Working Through Substitutions in a Minibinder Against an OTU Domain-Containing Protein

The target is an OTU domain-containing protein from the sponge Geodia barretti.

Target sequence: MRTVLLQVQKHLLLVFQFPLCRCTVAGSACQELGLQYCTQTPVRPGGSTVPLTRPDMRSVRRVQGDGNCLFRALSYILTGSEDQHMGVRHAILDHMTNNAQYFLGHHLIGYGSIQSYIASTGMDQDRAWGTDIEMLSLAHLLQTAVFSYSQQHGQWQRYSPHDVDRQLMDDIYQRSMYLLHTGNYFNVVGSIRKN

Starting binder sequence: NKKLIKLLKKALKMLENEEDPDKILDVLEEAEEETEDNEELLIIAEEIMIDVGEIPTQLEKENPNEDRIEKARKDAIKKIKKLLKKAQ

Co-folded model of the target and the binder:
Amino acid sequence: MRTVLLQVQKHLLLVFQFPLCRCTVAGSACQELGLQYCTQTPVRPGGSTVPLTRPDMRSVRRVQGDGNCLFRALSYILTGSEDQHMGVRHAILDHMTNNAQYFLGHHLIGYGSIQSYIASTGMDQDRAWGTDIEMLSLAHLLQTAVFSYSQQHGQWQRYSPHDVDRQLMDDIYQRSMYLLHTGNYFNVVGSIRKN
Amino acid sequence: NKKLIKLLKKALKMLENEEDPDKILDVLEEAEEETEDNEELLIIAEEIMIDVGEIPTQLEKENPNEDRIEKARKDAIKKIKKLLKKAQ
Repeated sequence: MRTVLLQVQKHLLLVFQFPLCRCTVAGSACQELGLQYCTQTPVRPGGSTVPLTRPDMRSVRRVQGDGNCLFRALSYILTGSEDQHMGVRHAILDHMTNNAQYFLGHHLIGYGSIQSYIASTGMDQDRAWGTDIEMLSLAHLLQTAVFSYSQQHGQWQRYSPHDVDRQLMDDIYQRSMYLLHTGNYFNVVGSIRKN
Repeated sequence: NKKLIKLLKKALKMLENEEDPDKILDVLEEAEEETEDNEELLIIAEEIMIDVGEIPTQLEKENPNEDRIEKARKDAIKKIKKLLKKAQ
């Protein structure tokens, strides 16, 4: 019992929220956001196509615009509050460290260690801007997908594990997270246009 | 584009009068449709809708944050004025 509580405290946001109250916290965040997952075009590993339907701008939930906005948006989706963004940041980085072979082999080619990635980017620091790598890490941690609509490119981008079994993809789409990327800013998408 | 300018002026007046944000969003959605052929204008129109959308988001909470509502309103007004200048 105490060992489990210490592990939850070390991974406060993600480990505590996912191992013990994961479906309750994630379910509350999904219900609060009113998020609807689009299943029009299932994305397959290695040959992805994402839905072309634009975000419904009325559904977008704004987070505080600082260098933490990716992690604030993810914290809002997962916990209902953007205040746990540093916990989300650290859980993402801890996951990379605990799965270094995967990340160095697939997404961080050219880095000798996760520590060298963190040192060169400052990703563990407050206000350091999150990137695709952090979205890929969270998607791998949760065994789900993060979808980010690039306003600049007019397209959805999917971030999901490379090693996800195709038979599990239906469960992934039920719990996917949806973001809007505008310039250097991330916000939460609540729904997409039917058109 | 006379229709876009009319819609933006209407939304601006409604924001300044603190009218129902859902009705303001109806006007802005129509304005967004008028910007679909101009990516620069479309991006600004969408950012305005994001700012205004903060208002009903806060109002749904048990304890709405009035500072965030006021900031969202002011940010939207500033961007509408910017979009009007570019549309004229």

Every structure and every binding outcome below is computed by a structure prediction model; none has been measured in the laboratory.

1. Problem: Does the E54K/R68M variant bind the target more tightly than the starting design, our first running best, does?

Solution: No, it is predicted to bind far less tightly, so the starting design stays. Glu54, near the end of the binder's helix 3, only grazes the target's Arg62. Arg68, in helix 4, does more: its side chain hydrogen-bonds to the backbone of the target's Arg62 and forms a salt bridge with the target's Glu82. The model cannot place the variant with confidence, so its new contacts can't be read. A likely factor is that methionine, being uncharged, cannot replace arginine's salt bridge, though the round doesn't separate the two substitutions.

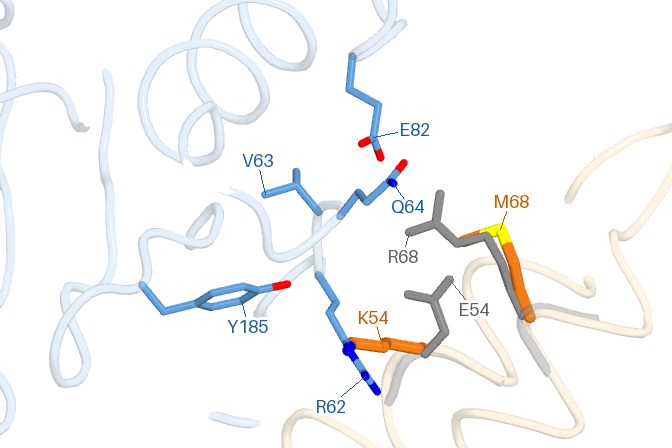
Close-up of E54K/R68M laid onto the earlier design's pose, with the old side chains in gray, the new ones in orange and the target's Arg62, Val63, Gln64, Glu82 and Tyr185 in blue. Only one of the repeated predictions is pictured each time, with dashes for its possible hydrogen bonds; a bond that most other predictions lack is treated as absent in the text.

2. Problem: How would binding to the target shift if the binder took on I43D/I50F?

Solution: It would probably weaken, by the model's ranking, and the pair is not carried forward. Both residues sit in helix 3. Ile43 rests against the target's Gln151, and Asp43 gives that up for a salt bridge with the target's Arg54. Ile50 is packed among the target's Val60, Arg62 and Leu180. Phe50 keeps all three, adds Met57, and its backbone hydrogen-bonds to Arg62. On paper the variant gains contacts, so they don't explain the predicted loss.

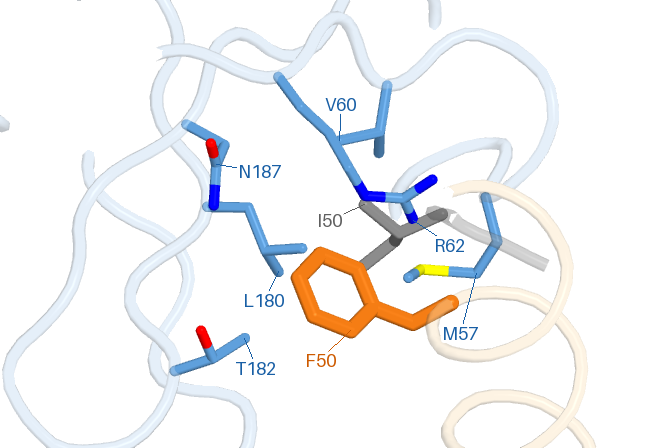
Close-up of I50F, with the target's Met57, Val60, Arg62, Leu180, Thr182 and Asn187.

3. Problem: If we make E46Q, do we lose affinity?

Solution: No, we gain it, and by a large margin in the prediction; E46Q joins the running best. Glu46, in the middle of helix 3, has a salt bridge with the target's Arg54, packing on Met57 and a hydrogen bond to Gln151. Gln46 loses only the salt bridge. Meanwhile, helix 2 of the binder picks up the slack: Glu32 now pairs with Arg54, Glu33 pairs with the target's Arg193, and Glu36 packs on Arg54. Perhaps a neutral residue at 46 leaves Arg54 free for the acids of helix 2.

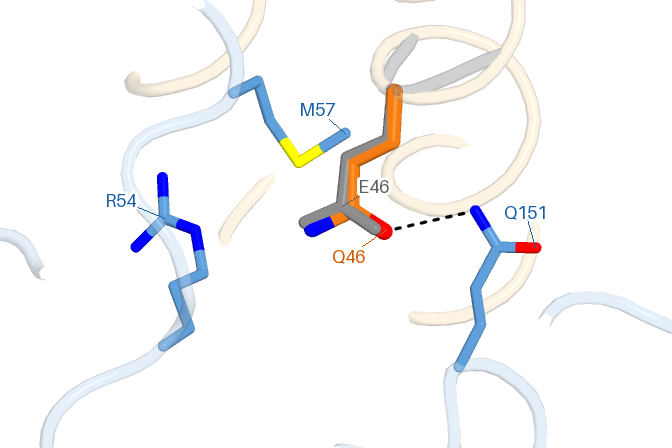
Close-up of E46Q, the old binder laid onto the new pose, with the target's Arg54, Met57 and Gln151.

4. Problem: Would you keep the E33P variant or drop it?

Solution: Drop it; binding is predicted to suffer. Glu33, in helix 2, holds a salt bridge with the target's Arg193. Pro33 has no charge to offer and merely brushes that arginine, while Glu36, one turn along, loses its own salt bridge with Arg193. Proline also fits poorly inside a helix, which may be why the damage reaches beyond the substituted residue. The running best still carries Glu33.

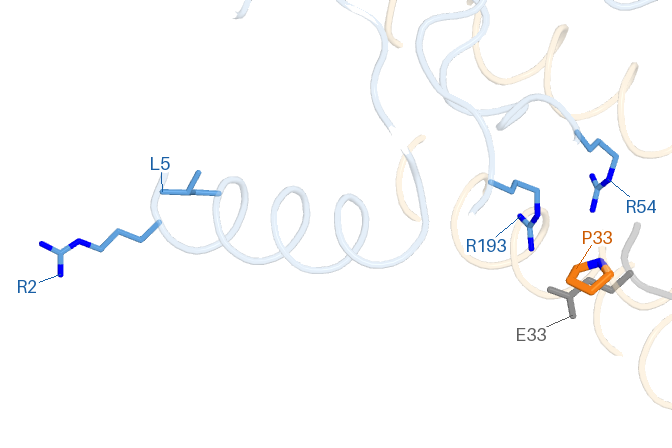
Close-up of E33P, with the target's Arg2, Leu5, Arg54 and Arg193.

5. Problem: Sort E39P/T57H into one of three bins: stronger binder, weaker binder, or no change.

Solution: Stronger binder, according to the model, and both substitutions are carried forward. Glu39, at the start of helix 3, makes only fleeting contact with the target's Gln152 and His153, and Pro39 makes no steady contact at all. At the far end of the same helix, Thr57 barely reaches the target's Arg61, whereas His57 packs on it and hydrogen-bonds to it. Histidine's larger, polar ring plausibly helps here, but the two substitutions arrive together and the gain can't be assigned to either one.

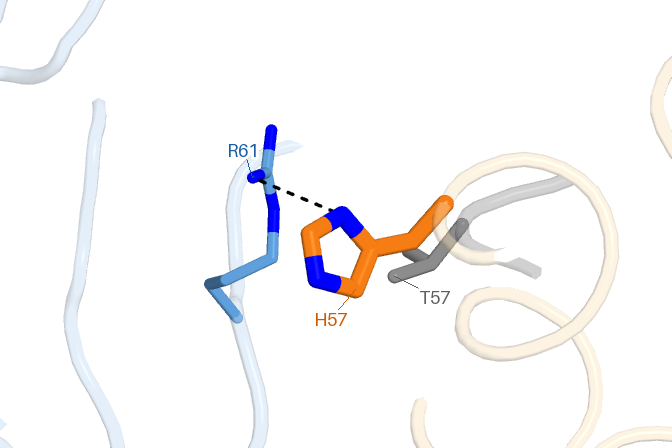
Close-up of T57H, with the target's Arg61.

6. Problem: Suppose someone swapped in E29R/E32M. Would that be an upgrade for binding?

Solution: No, a downgrade, and a large one by prediction; the running best is unchanged. Both residues are in helix 2. Glu29 packs on and salt-bridges the target's Arg58, despite lying near the like-charged Asp56. Glu32 packs on Arg54 and forms salt bridges with both Arg54 and Arg193. In the variant, Arg29 sits close to Arg58, positive beside positive, and Met32 packs on Met57 instead. Glu33's salt bridge with Arg193 goes too. The likely trouble is the loss of negative charge in front of several arginines.

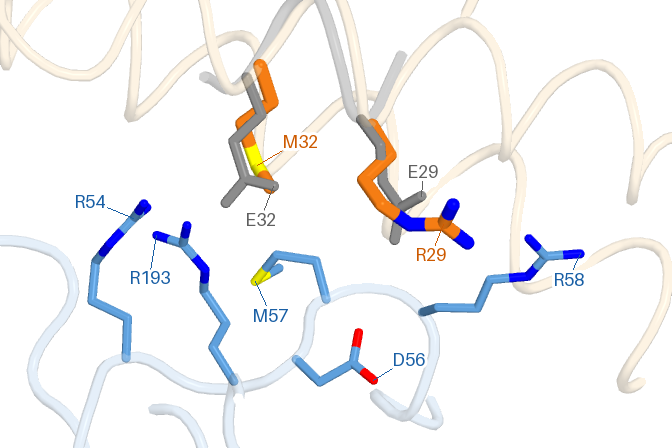
Close-up of E29R/E32M, with the target's Arg54, Asp56, Met57, Arg58 and Arg193.

7. Problem: Does the E29S/E32W variant bind the target more tightly than the running best does?

Solution: No, the model expects it to bind far less tightly, and it is set aside. Ser29 still packs on the target's Arg58 but has no charge to pair with it. Trp32 covers a good deal of the target, packing on Arg54, Met57 and Arg193, yet Glu32's two salt bridges are gone. Asp22 and Glu36 also lose salt bridges, with Arg58 and Arg193 respectively, while His57 gains packing on the target's Tyr76. Again, the missing acids are the probable cause; the broad tryptophan doesn't make up for them.

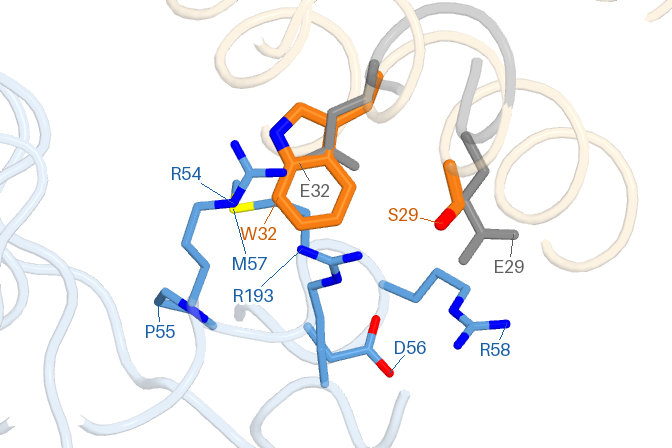
Close-up of E29S/E32W, with the target's Arg54, Pro55, Asp56, Met57, Arg58 and Arg193.

8. Problem: How would binding to the target shift if the binder took on Q46E?

Solution: It would likely weaken, so Gln46 stays in the running best. This substitution restores the original residue in the middle of helix 3. Glu46 regains its salt bridge with the target's Arg54 and keeps both the packing on Met57 and the hydrogen bond to Gln151. Counting contacts would favor it, but the prediction doesn't. That agrees with the earlier E46Q round: an extra charge at 46 seems to bring no net benefit, although the contacts don't show why.

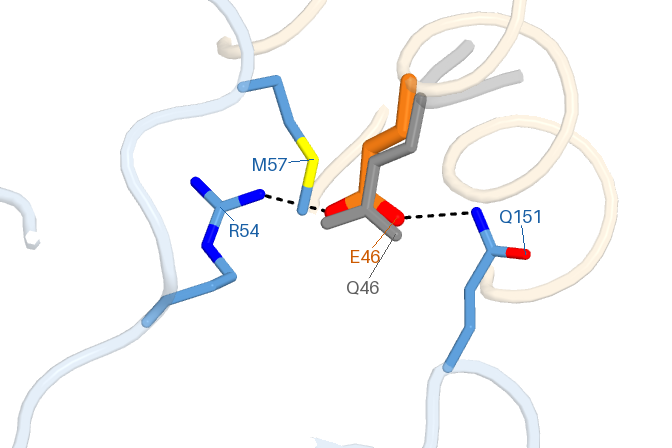
Close-up of Q46E, with the target's Arg54, Met57 and Gln151.

9. Problem: If we make D22E/E32I, do we lose affinity?

Solution: Yes, predicted affinity falls, and neither substitution is kept. Asp22, at the start of helix 2, meets the target's Arg58 with a backbone hydrogen bond and a side-chain salt bridge, and Glu22 preserves both. The visible change is at 32, where Ile32 only skims Arg54 and Met57 in place of glutamate's salt bridges with Arg54 and Arg193. An uncharged side chain can't pair with those arginines, which probably accounts for much of the loss.

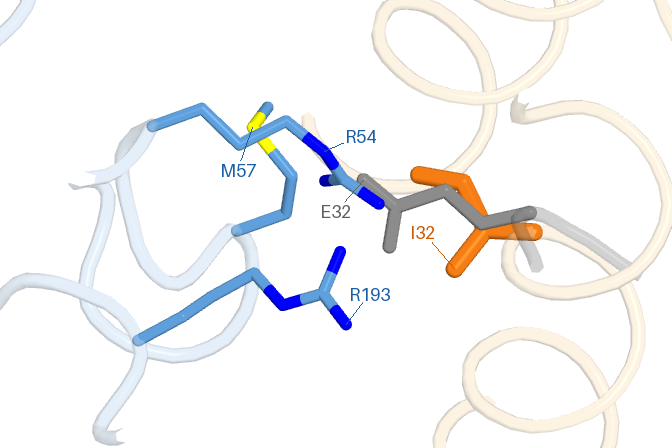
Close-up of E32I, with the target's Arg54, Met57 and Arg193.

10. Problem: Would you keep the Q46L/M49E variant or drop it?

Solution: Drop it; binding is predicted to suffer badly. Both positions lie in helix 3. Leu46 packs on the target's Met57 and Gln151 but loses glutamine's hydrogen bond to Gln151, which a nonpolar side chain can't make. Glu49 still packs on Met57, as Met49 does, though a charged group is a poorer partner for a greasy one. Helix 2 loosens as well: Asp22 and Glu33 lose salt bridges with Arg58 and Arg193, and Glu36 no longer packs on Arg54. The two substitutions can't be told apart.

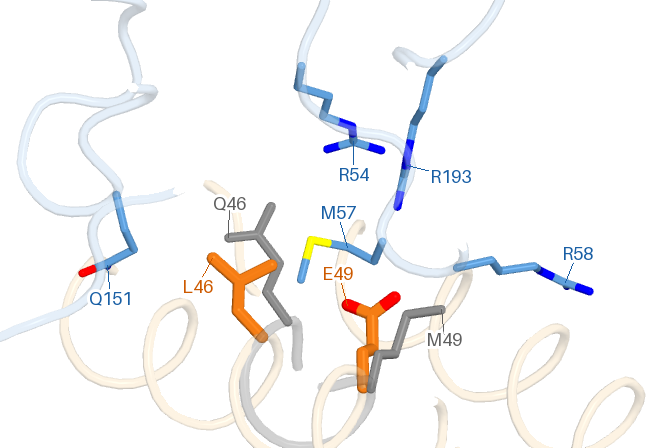
Close-up of Q46L/M49E, with the target's Arg54, Met57, Arg58, Gln151 and Arg193.

11. Problem: Sort D22M/D51S into one of three bins: stronger binder, weaker binder, or no change.

Solution: No change, or close to it, in the prediction, and the running best keeps both aspartates. Met22 abandons the target's Arg58 and packs on His11. In helix 3, Asp51 has a salt bridge with the target's Arg62, while Ser51 makes no steady contact. Glu60 of the binder gains packing on the target's Leu12. Two salt bridges vanish at little predicted cost, perhaps because the new packing compensates.

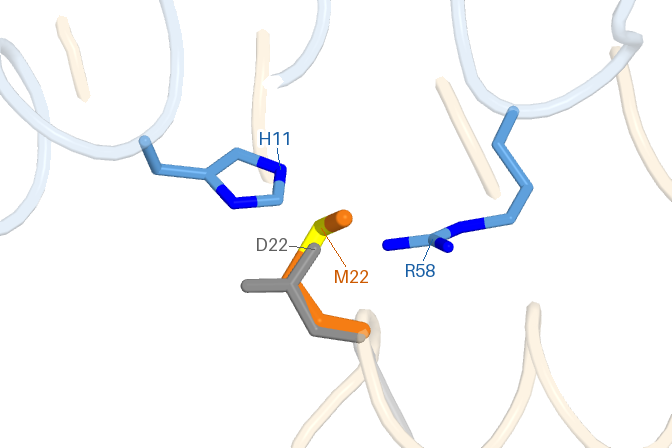
Close-up of D22M, the old binder laid onto the new pose, with the target's His11 and Arg58.

12. Problem: Suppose someone swapped in D22S/E36K. Would that be an upgrade for binding?

Solution: No, a downgrade by the model's reckoning, and it is not adopted. Ser22 has only slight contact with the target's Arg58. Glu36, late in helix 2, packs on Arg54 and salt-bridges both Arg54 and Arg193; Lys36 scarcely meets Arg54. New salt bridges from Glu33 to Arg54 and from Glu47 to Arg62 don't rescue the variant. Placing a positive lysine near two arginines is a plausible reason, though D22S may contribute.

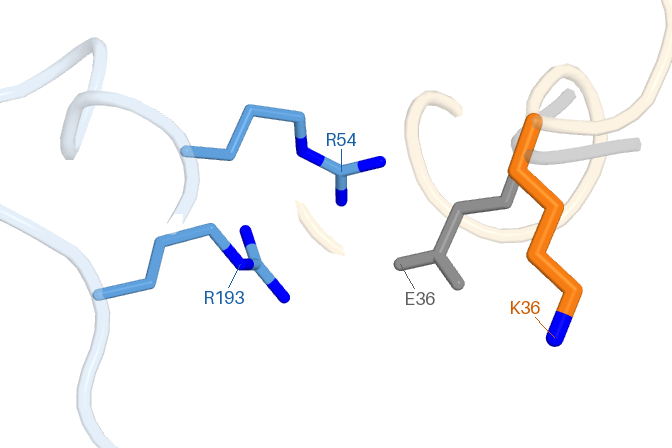
Close-up of E36K, with the target's Arg54 and Arg193.

13. Problem: Does the E54D/P56K variant bind the target more tightly than the running best does?

Solution: Yes, more tightly, the model predicts, and both substitutions enter the running best. Near the end of helix 3, Glu54 hardly meets the target's Arg62, but the shorter Asp54 packs on it and forms a salt bridge. Pro56 has no steady contact, and Lys56 lands near the like-charged Arg58, which should not help by itself. The new acid-arginine pair is the likelier source of the gain, but the round doesn't isolate it.

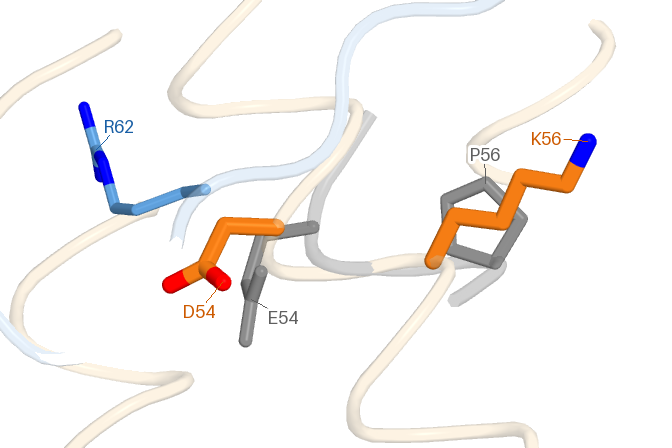
Close-up of E54D/P56K, with the target's Arg62.

14. Problem: How would binding to the target shift if the binder took on I43N/I50D?

Solution: It would probably weaken a great deal, and the running best keeps both isoleucines. Ile43 packs on the target's Gln151 and its backbone hydrogen-bonds to it; Asn43 barely makes contact. Ile50 packs on Met57 and Arg62, whereas Asp50 trades this for a salt bridge and a backbone hydrogen bond to Arg62. Helix 2 also rearranges, with Glu29 leaving Arg58 for Arg193. Losing two nonpolar side chains from the middle of the interface may cost more than the new polar contacts return.

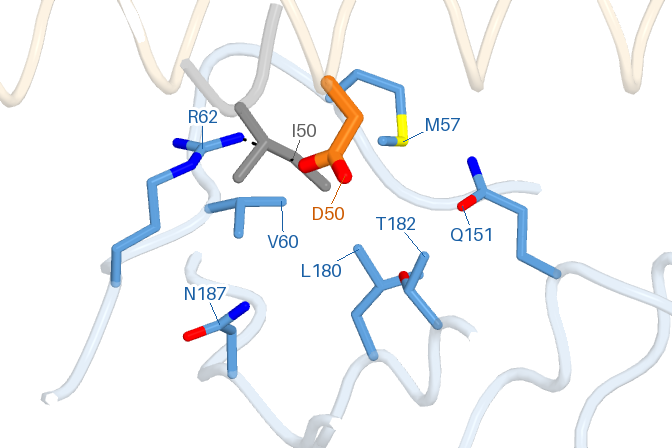
Close-up of I50D, with the target's Met57, Val60, Arg62, Gln151, Leu180, Thr182 and Asn187.

15. Problem: If we make L41K, do we lose affinity?

Solution: No, affinity is kept, near enough, in the prediction; with no gain to show, the running best stays as it is. Leu41, early in helix 3, has no steady contact with the target, and neither does Lys41. A residue that doesn't meet the target has little direct say in binding, which fits the result.

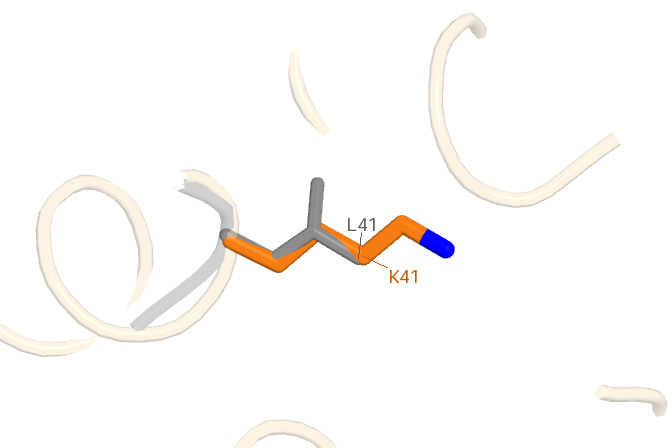
Close-up of L41K, where no target residue is close enough to be drawn.

The overall best is the design reached with E54D/P56K. It also carries E46Q and E39P/T57H, and it is predicted to bind far better than the starting design.

Final binder sequence: NKKLIKLLKKALKMLENEEDPDKILDVLEEAEEETEDNPELLIIAQEIMIDVGDIKHQLEKENPNEDRIEKARKDAIKKIKKLLKKAQ

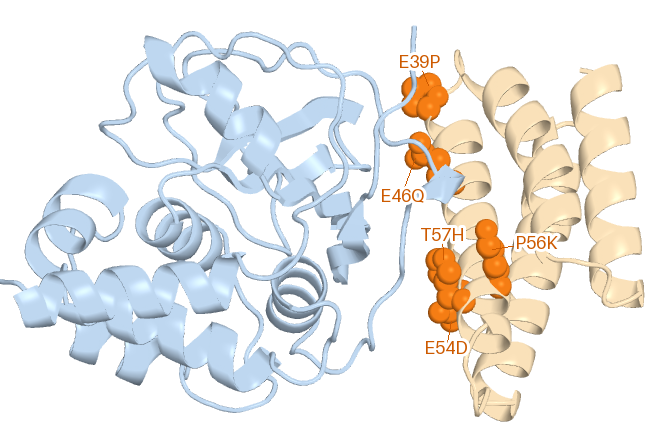
The whole final complex, with the target in pale blue, the binder in pale orange and the side chains that differ from the start as orange spheres.

What this target wants from a binder

The predictions favor an acidic helix 2 facing the target's Arg54, Arg58 and Arg193. Glu29, Glu32, Glu33 and Glu36 all serve this purpose. Methionine, tryptophan and isoleucine at 32 each accompany a loss, as do arginine and serine at 29, lysine at 36 and proline at 33. Only the proline was tried alone, so the other positions' separate shares remain uncertain. Asp26 also pairs with Arg58 but was never varied. Asp22 looks more forgiving, since D22M/D51S costs little.

Helix 3 calls for a different mix. Position 46 favors neutral, polar glutamine, which reaches Met57 and Gln151; glutamate there is predicted to be worse, as single substitutions show in both directions. Nonpolar side chains suit 43, 49 and 50, although every test of them came in a pair, and a larger one at 50 brought no gain. Toward the helix's end, an aspartate at 54 for Arg62 and a histidine at 57 for Arg61 look favorable, with the same caution about pairs.

What to avoid, on these predictions, is positive charge facing the arginines, nonpolar replacements for the acids of helix 2, and trust in contact counts alone: several variants gain contacts and still rank worse.